User: The target is a 3'-5' exonuclease from an Acholeplasmataceae bacterium.

Target sequence: MRYITIDFETANQNLDSACSIGMVIVDDDKVDIRKYLINPNQPFAYSNTLIHGITYEDVKDYPTFKEVWEEIKNEFTNSIVYAHNAPFDMSVLKACINHYNLELPSFKYGCTLQIARRLWKDELVNFRLSTISNFLELKHNHHNALSDALVCVEIINRGMRVMQVDDDQALYKQLGLKHKVL

Starting binder: MIEFDGIEYTIEVEKTNKGKLATYPIRVKEDGFPSTMNLVLTLDADESDEAVLDIVKLLIEVMKRRR

This is the structural model for those sequences.
């Protein structure tokens, strides 16, 4: 079983303003966990920084999305990619790729928000990651891209246990969900 | 050292810096015995030891639940 969870943080309301990506690459018993800071070359809105704690000073000397994408792009094409509210993260990814005129990859993706909704429809007031994290009794740093990507792994783990299946694809199918293609 | 459900987790890390990033191969022992967890963490080299430990604790918690 191989899949990836991701989480983007953005500097401002522009979809191409990614300033951080957290990734968890699950490959059977091997787990590779990565957090990259990204220089968006864009201003940071106060409201965004208040949420994730990242400022322009934190990233001004870091690589742009172009360099980070070159490092990570092959991981996406070898796996199904999951994000919490995946349409947002896929929009960020596409906007960043288009901004730097990069080749758009092709990969399947799924949404851990949709997984959580199908599993816990009648038990949660909302499906924000912080609400789900508290429900699952995890102590994590909210609004940290890597911590958020790890919570997504736990959503999949709990879903597989509840639905008595052995992989993420079987889980998604049994919940009546279909992966999309970027 | 981390204890969870009566199991003592010992974590051995070896920080290797490469530019702005640090990589941590994470070796885990459960009650003194090698774990099957094969974990590698990469993040900003300037992250505090406390922040790194918090992520590793969460990672162990999540991976323990996979079994």
């Amino acid at each position: 079983m191989r899949y990836i969870t991701i989480d983007f943080e953005t500097a401002n309301q522009n979809l191409d303003s990614a300033c951080s990506i957290g990734m968890v690459i699950v490959d059977d018993d091997k787990v590779d966990i990565r957090k990259y800071l990204i220089n968006p070359n864009q201003p940071f809105a106060y409201s965004n920084t208040l949420i994730h704690g990242i400022t322009y000073e934190d990233v001004k000397d870091y690589p742009t999305f172009k360099e980070v994408w070159e490092e990570i792009k092959n991981e996406f094409t070898n796996s199904i990619v999951y994000a919490h509210n995946a349409p947002f993260d896929m929009s960020v990814l596409k906007a960043c790729i288009n901004h730097y005129n990069l080749e758009l990859p092709s990969f399947k993706y799924g949404c851990t928000l949709q997984i959580a909704r199908r599993l816990w429809k009648d038990e949660l007031v909302n499906f924000r990651l912080s609400t789900i994290s508290n429900f699952l009794e995890l102590k994590h740093n909210h609004h940290n891209a890597l911590s958020d990507a790890l919570v997504c792994v736990e959503i999949i783990n709990r879903g597989m246990r509840v639905m008595q299946v052995d992989d993420d694809q079987a889980l998604y199918k049994q919940l009546g969900l279909k992966h999309k293609v970027l | 050292m981390i204890e969870f459900d009566g199991i003592e987790y010992t974590i051995e890390v070896e920080k290797t810096n490469k530019g702005k990033l640090a990589t941590y191969p994470i070796r885990v022992k459960e009650d003194g015995f090698p774990s099957t967890m094969n974990l590698v963490l990469t993040l900003d080299a300037d992250e505090s030891d406390e922040a790194v430990l918090d992520i590793v604790k969460l990672l162990i918690e999540v991976m323990k639940r996979r079994r």

All structures and binding outcomes here are predictions from a modelled interface, not measurements.

What does changing the binder's Glu61 to Leu do?

Model: The model finds binding about as likely as before. Either side chain rests against target Leu138, so the charge seems dispensable. Glu61 stays.

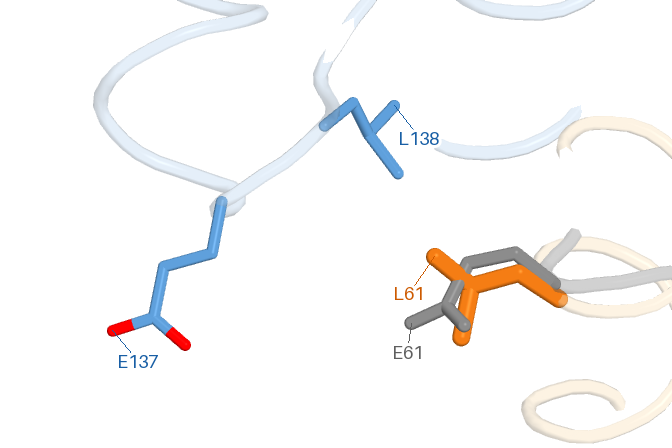
Glu61 to Leu near target Glu137 and Leu138, with the old side chain gray, the new one orange and target residues blue. Dashes in these pictures mark polar contacts in a single prediction; only those that persist from model to model count as bonds in the text.

User: And Arg67 to Val?

Model: The predicted chance of binding is essentially unchanged. This terminal arginine has no stable partner, and valine only grazes target Arg161. Arg67 is kept.

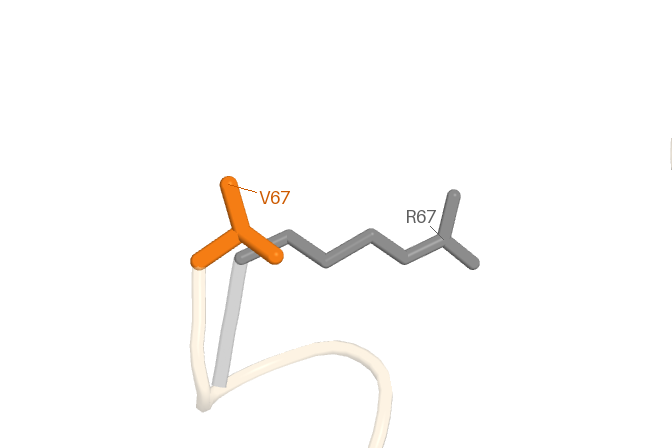
Arg67 to Val, with no target residue close enough to draw.

User: What about Leu39 to Ile, Val62 to Glu and Met63 to Tyr?

Model: This mutant is far less likely to bind, by the model, and is dropped. Originally, Leu39 and Met63 touch target Val31, while Val62 nestles against target Leu138, Val153 and Glu154. The mutant cannot be placed reliably, so repulsion between Glu62 and target Glu154 is only a guess.

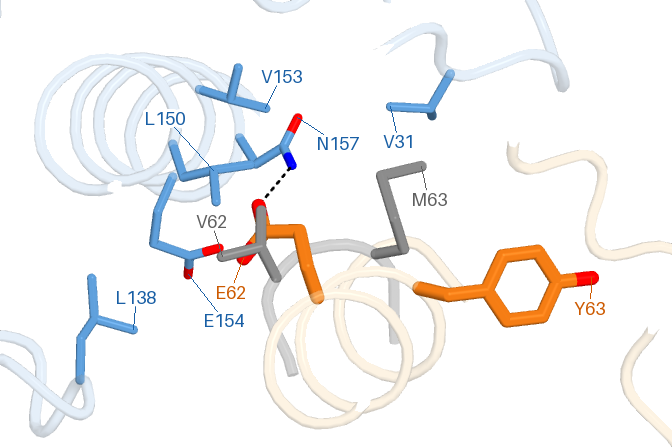
Val62 to Glu and Met63 to Tyr near target Val31, Leu138, Val153 and Glu154.

User: Val62 to Met, Arg65 to Ile and Arg67 to Ser?

Model: Binding becomes less likely in the model, so none is kept. Met62 loses the backbone hydrogen bond to target Asn157, and Ile65 cannot make arginine's salt bridge to target Glu154. Either loss could matter; Ser67 stays unengaged.

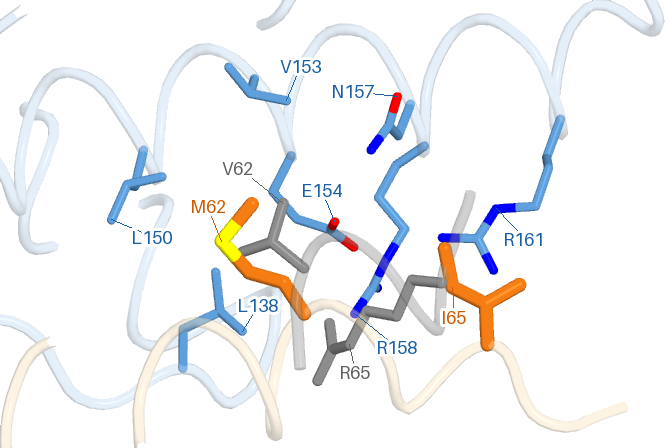
Val62 to Met and Arg65 to Ile near target Glu154, Asn157 and Arg161.

User: How do Ile26 to Val, Lys29 to Gln and Asn38 to Leu fare?

Model: They leave the design less likely to bind, by the model, and are discarded. Binder positions 26 and 29 make no lasting contact. Asn38's backbone hydrogen bonds to target Asp29 and Val31 vanish, suggesting that the pairing of binder and target strands frays.

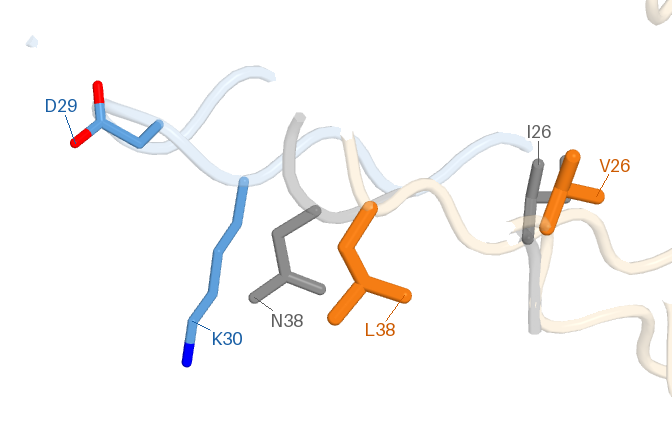
Asn38 to Leu and Ile26 to Val, with target Asp29 and Lys30.

User: Lys20 to Leu, Asn38 to Val and Val40 to Trp?

Model: The model rates this mutant less likely to bind, so the start stands. Trp40 keeps its strand pairing and reaches target Asp32, but Val38 loses its backbone bonds and Leu20 loses contact with target Asp61.

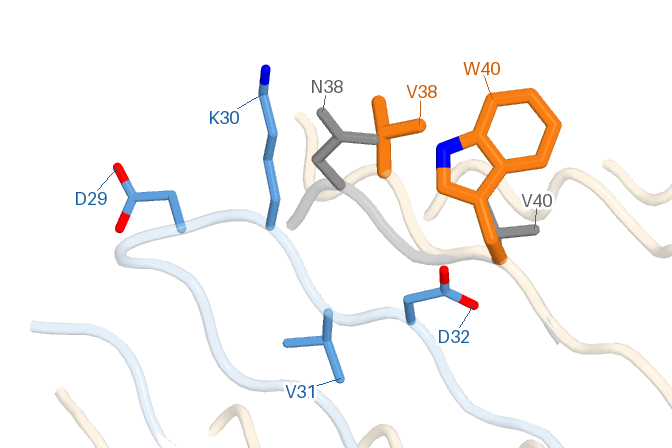
Val40 to Trp and Asn38 to Val beside target Asp29, Lys30, Val31 and Asp32.

User: What about Lys20 to Glu alone?

Model: Binding is predicted to be less likely, so lysine stays. It touches target Asp61 and Tyr62, whereas glutamate keeps only Tyr62, perhaps repelled by the aspartate.

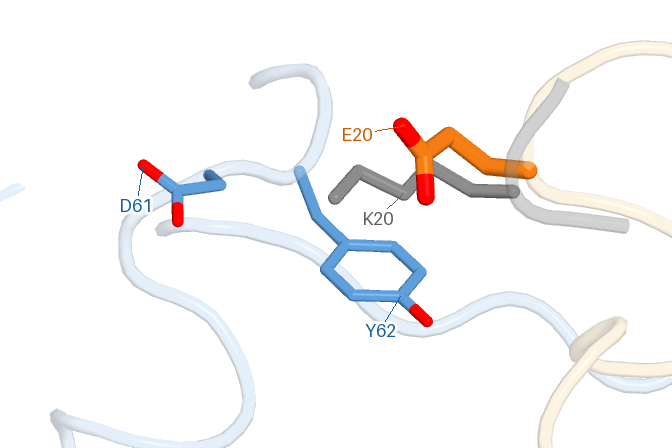
Lys20 to Glu beside target Asp61 and Tyr62.

User: Lys20 to Arg, Leu39 to Ile and Ile55 to Phe?

Model: By the model, this set makes binding less likely, and it is dropped. Arg20 trades target Asp61 for Pro63 despite keeping the charge, and Ile39 only brushes the target strand. Position 55 shifts from target Ser147 to Ile33, Leu146 and Leu150, so added hydrophobic contact guarantees nothing.

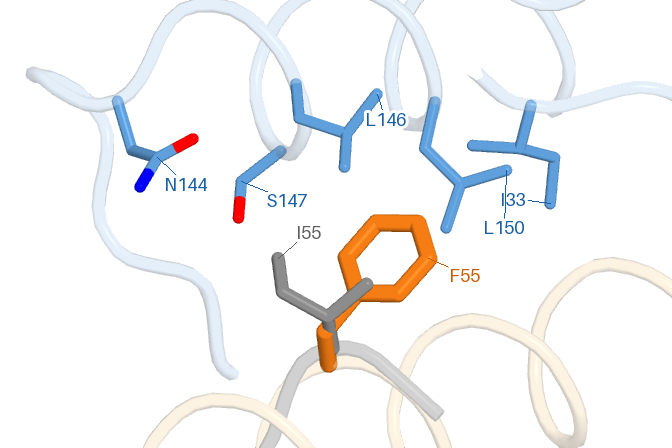
Ile55 to Phe among target Ile33, Leu146, Ser147 and Leu150.

User: Asn38 to His, Met63 to Leu and Arg66 to Asn?

Model: The mutant is about equally likely to bind in the model and is not adopted. His38 preserves the strand pairing, Leu63 still meets target Val31, and Asn66 keeps target Asn157 while losing a hydrogen bond to target Asp28.

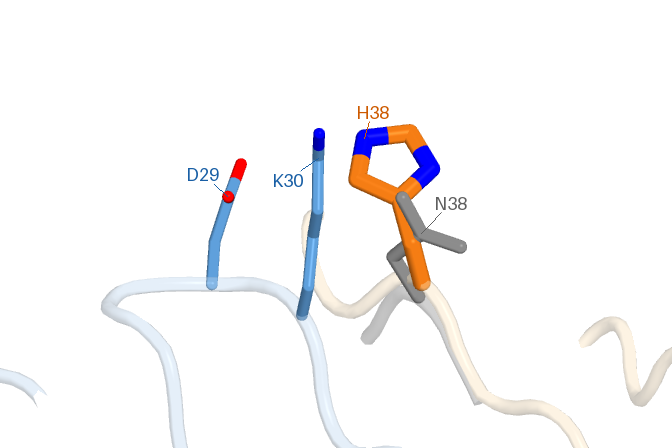
Asn38 to His beside target Asp29 and Lys30.

User: What does Val40 to Asn do?

Model: It leaves the modelled likelihood of binding level, so valine remains. Asparagine adds a hydrogen bond to target Asp32, but the unchanged backbone bonds to target Val31 and Ile33 probably matter more.

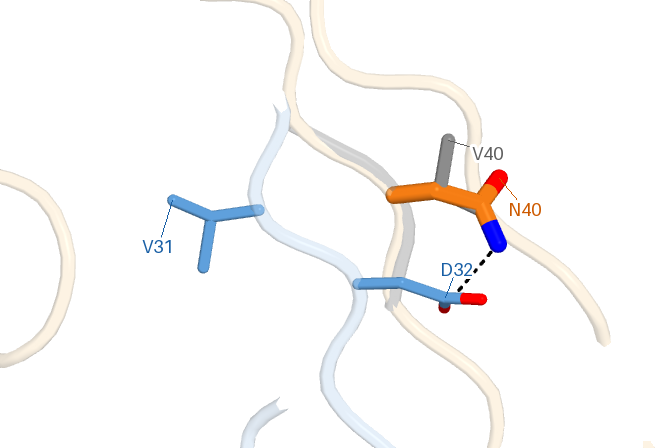
Val40 to Asn beside target Val31 and Asp32.

User: And Leu59 to Thr?

Model: This mutant is more likely to bind, by the model, and becomes the best design so far. Both residues reach from the binder helix to target Ile33 and Leu150. Binder Leu39 now also meets that isoleucine, though Arg65 and Arg66 shed some contacts. A smaller side chain may let helix and strand settle better.

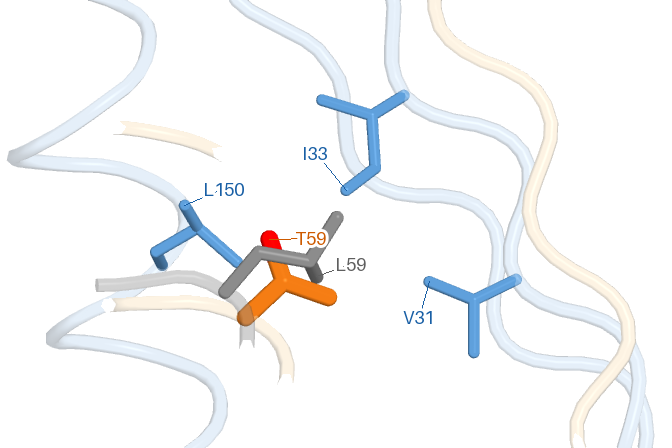
Leu59 to Thr among target Val31, Ile33 and Leu150.

User: From there, Thr59 to Tyr, Arg65 to Asn and Arg66 to Trp?

Model: The model makes binding less likely, and none carries forward. Tyr59 swaps target Leu150 for Val31, Asn65 loses the salt bridge to target Glu154, and Trp66 leans on target Asn157. Binder Asn38 and Val62 also lose backbone bonding, possibly because the added bulk displaces them.

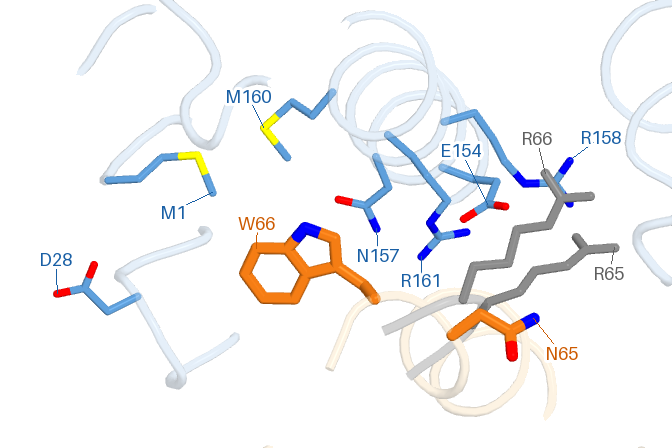
Arg65 to Asn and Arg66 to Trp near target Glu154, Asn157 and Arg161.

User: Met37 to Leu, Asn38 to Glu and Val40 to Thr?

Model: Together they make binding more likely in the model, giving a new best design so far. The contacts hardly change and do not explain it. Glu38 may complement target Lys30, and threonine suits strands, but neither is tested alone.

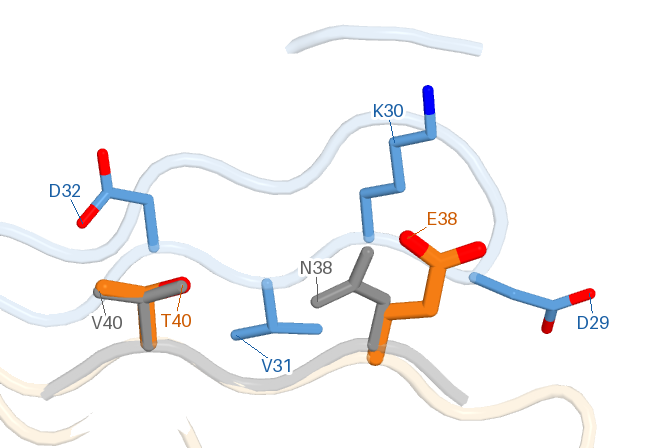
Asn38 to Glu and Val40 to Thr along target Asp29, Lys30, Val31 and Asp32.

User: What about Thr59 to Met?

Model: Methionine is predicted to make binding less likely, so threonine stays. Both touch target Ile33 and Leu150. With the leucine and tyrosine results, this suggests a site suited to a small residue.

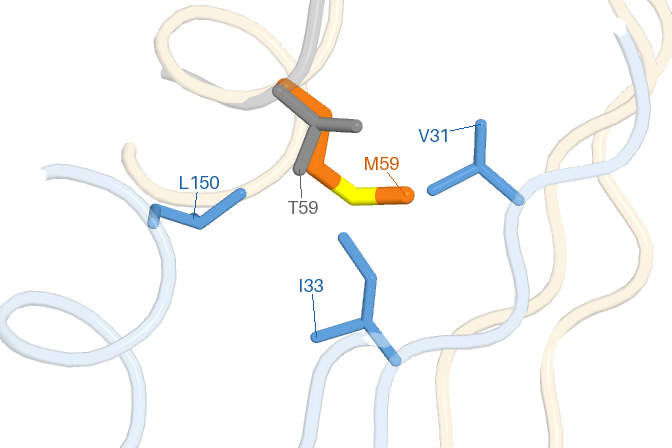
Thr59 to Met among target Val31, Ile33 and Leu150.

User: Leu39 to Ile, Ala45 to Lys and Arg65 to Lys?

Model: The model judges this mutant more likely to bind, making it the best design so far. The contacts offer little explanation: Ile39 only skims target Val31 and Ile33, Lys45 has no steady partner, and Lys65 gives up arginine's salt bridge and hydrogen bonds. Binder Thr36 does gain a hydrogen bond to target Asp29.

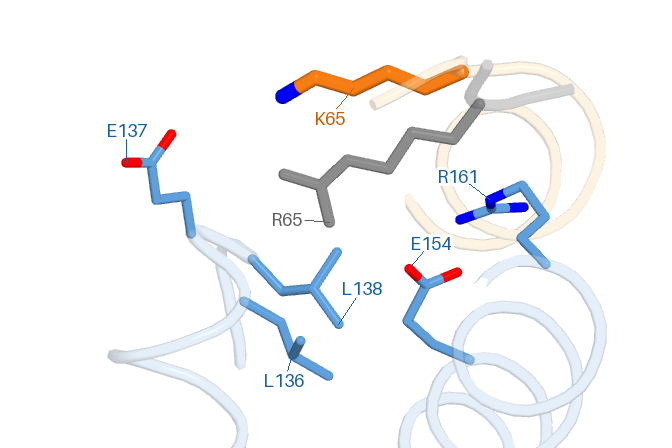
Arg65 to Lys near target Glu137, Glu154 and Arg161.

User: How about binder Asp31 to Val, Leu41 to Ile and Arg67 to Lys?

Model: Binding is less likely, by the model, and these are set aside. Arg67 by now forms a salt bridge with target Glu137, which lysine loses, and Thr36 releases target Asp29. That may outweigh a new bridge from binder Asp5 to target Lys139. Ile41 still meets target Ile33, and binder position 31 stays unengaged.

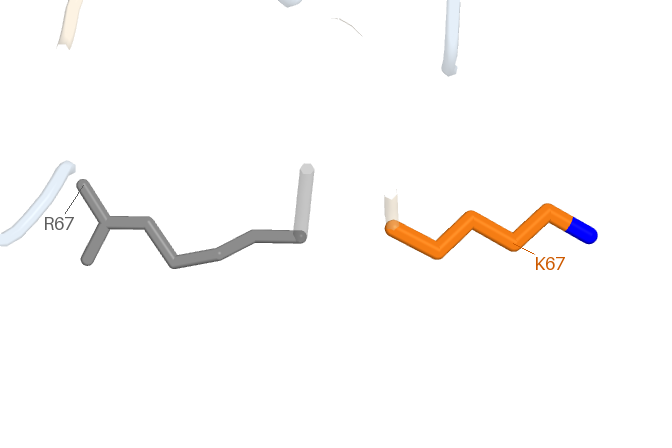
Arg67 to Lys, with the old binder laid onto the new pose and no target residue close enough to draw.

User: Glu38 to Leu, Leu43 to Phe and Glu61 to Asp?

Model: The model finds this mutant far less likely to bind, and it is rejected. Leu38 keeps the strand pairing but removes a negative charge beside target Lys30. The shorter Asp61 scarcely reaches target Leu138, and Thr36 loses target Asp29, although Phe43 sits more fully against target Lys35 and Leu146. No single cause is isolated.

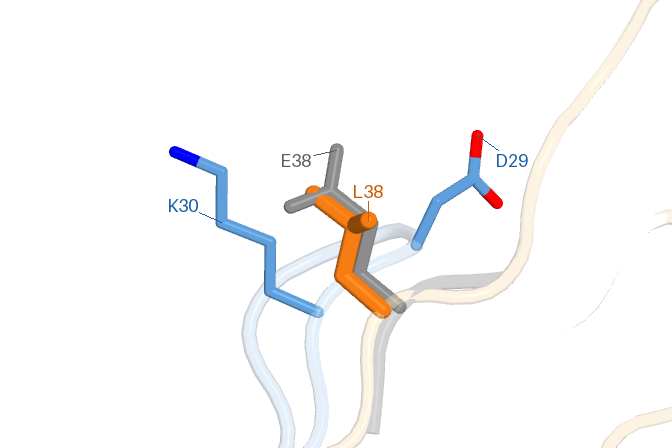
Glu38 to Leu beside target Asp29 and Lys30.

User: Which design is best overall, and what does this target want?

Model: The best carries Met37 to Leu, Asn38 to Glu, Leu39 to Ile, Val40 to Thr, Ala45 to Lys, Leu59 to Thr and Arg65 to Lys. By the model, it is far more likely to bind than the start, with a confidently predicted interface.

Final sequence: MIEFDGIEYTIEVEKTNKGKLATYPIRVKEDGFPSTLEITLTLDKDESDEAVLDIVKLTIEVMKKRR

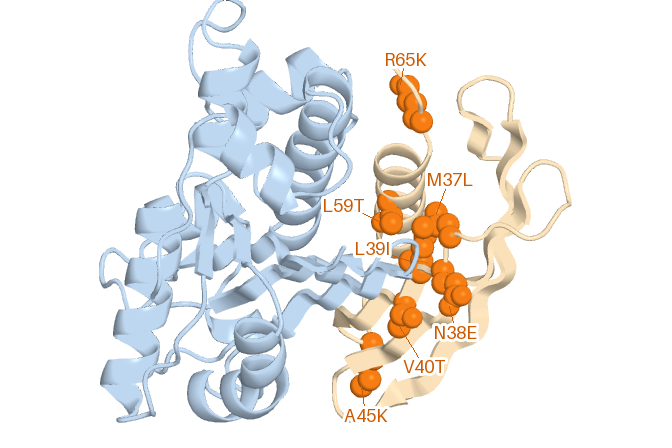
The final complex, with the target pale blue, the binder pale orange and side chains that differ from the start as orange spheres.

The predictions favor a binder strand whose positions 38, 40 and 42 pair with the target backbone from Asp29 to Lys35. Polar side chains fit at 38 and 40, whereas every mutant with leucine or valine at 38 fares worse, always alongside other substitutions.

On the binder helix, they favor small Thr59 amid hydrophobic Ile55, Leu58, Val62 and Met63, covering target Val31, Ile33, Leu138, Leu150 and Val153. At the edges, they support keeping Lys20 near target Asp61 and, more tentatively, Arg67 near target Glu137. The clearest things to avoid are larger residues at 59 and glutamate at 20; charge or bulk at 62 is also suspect, though seen only in combinations.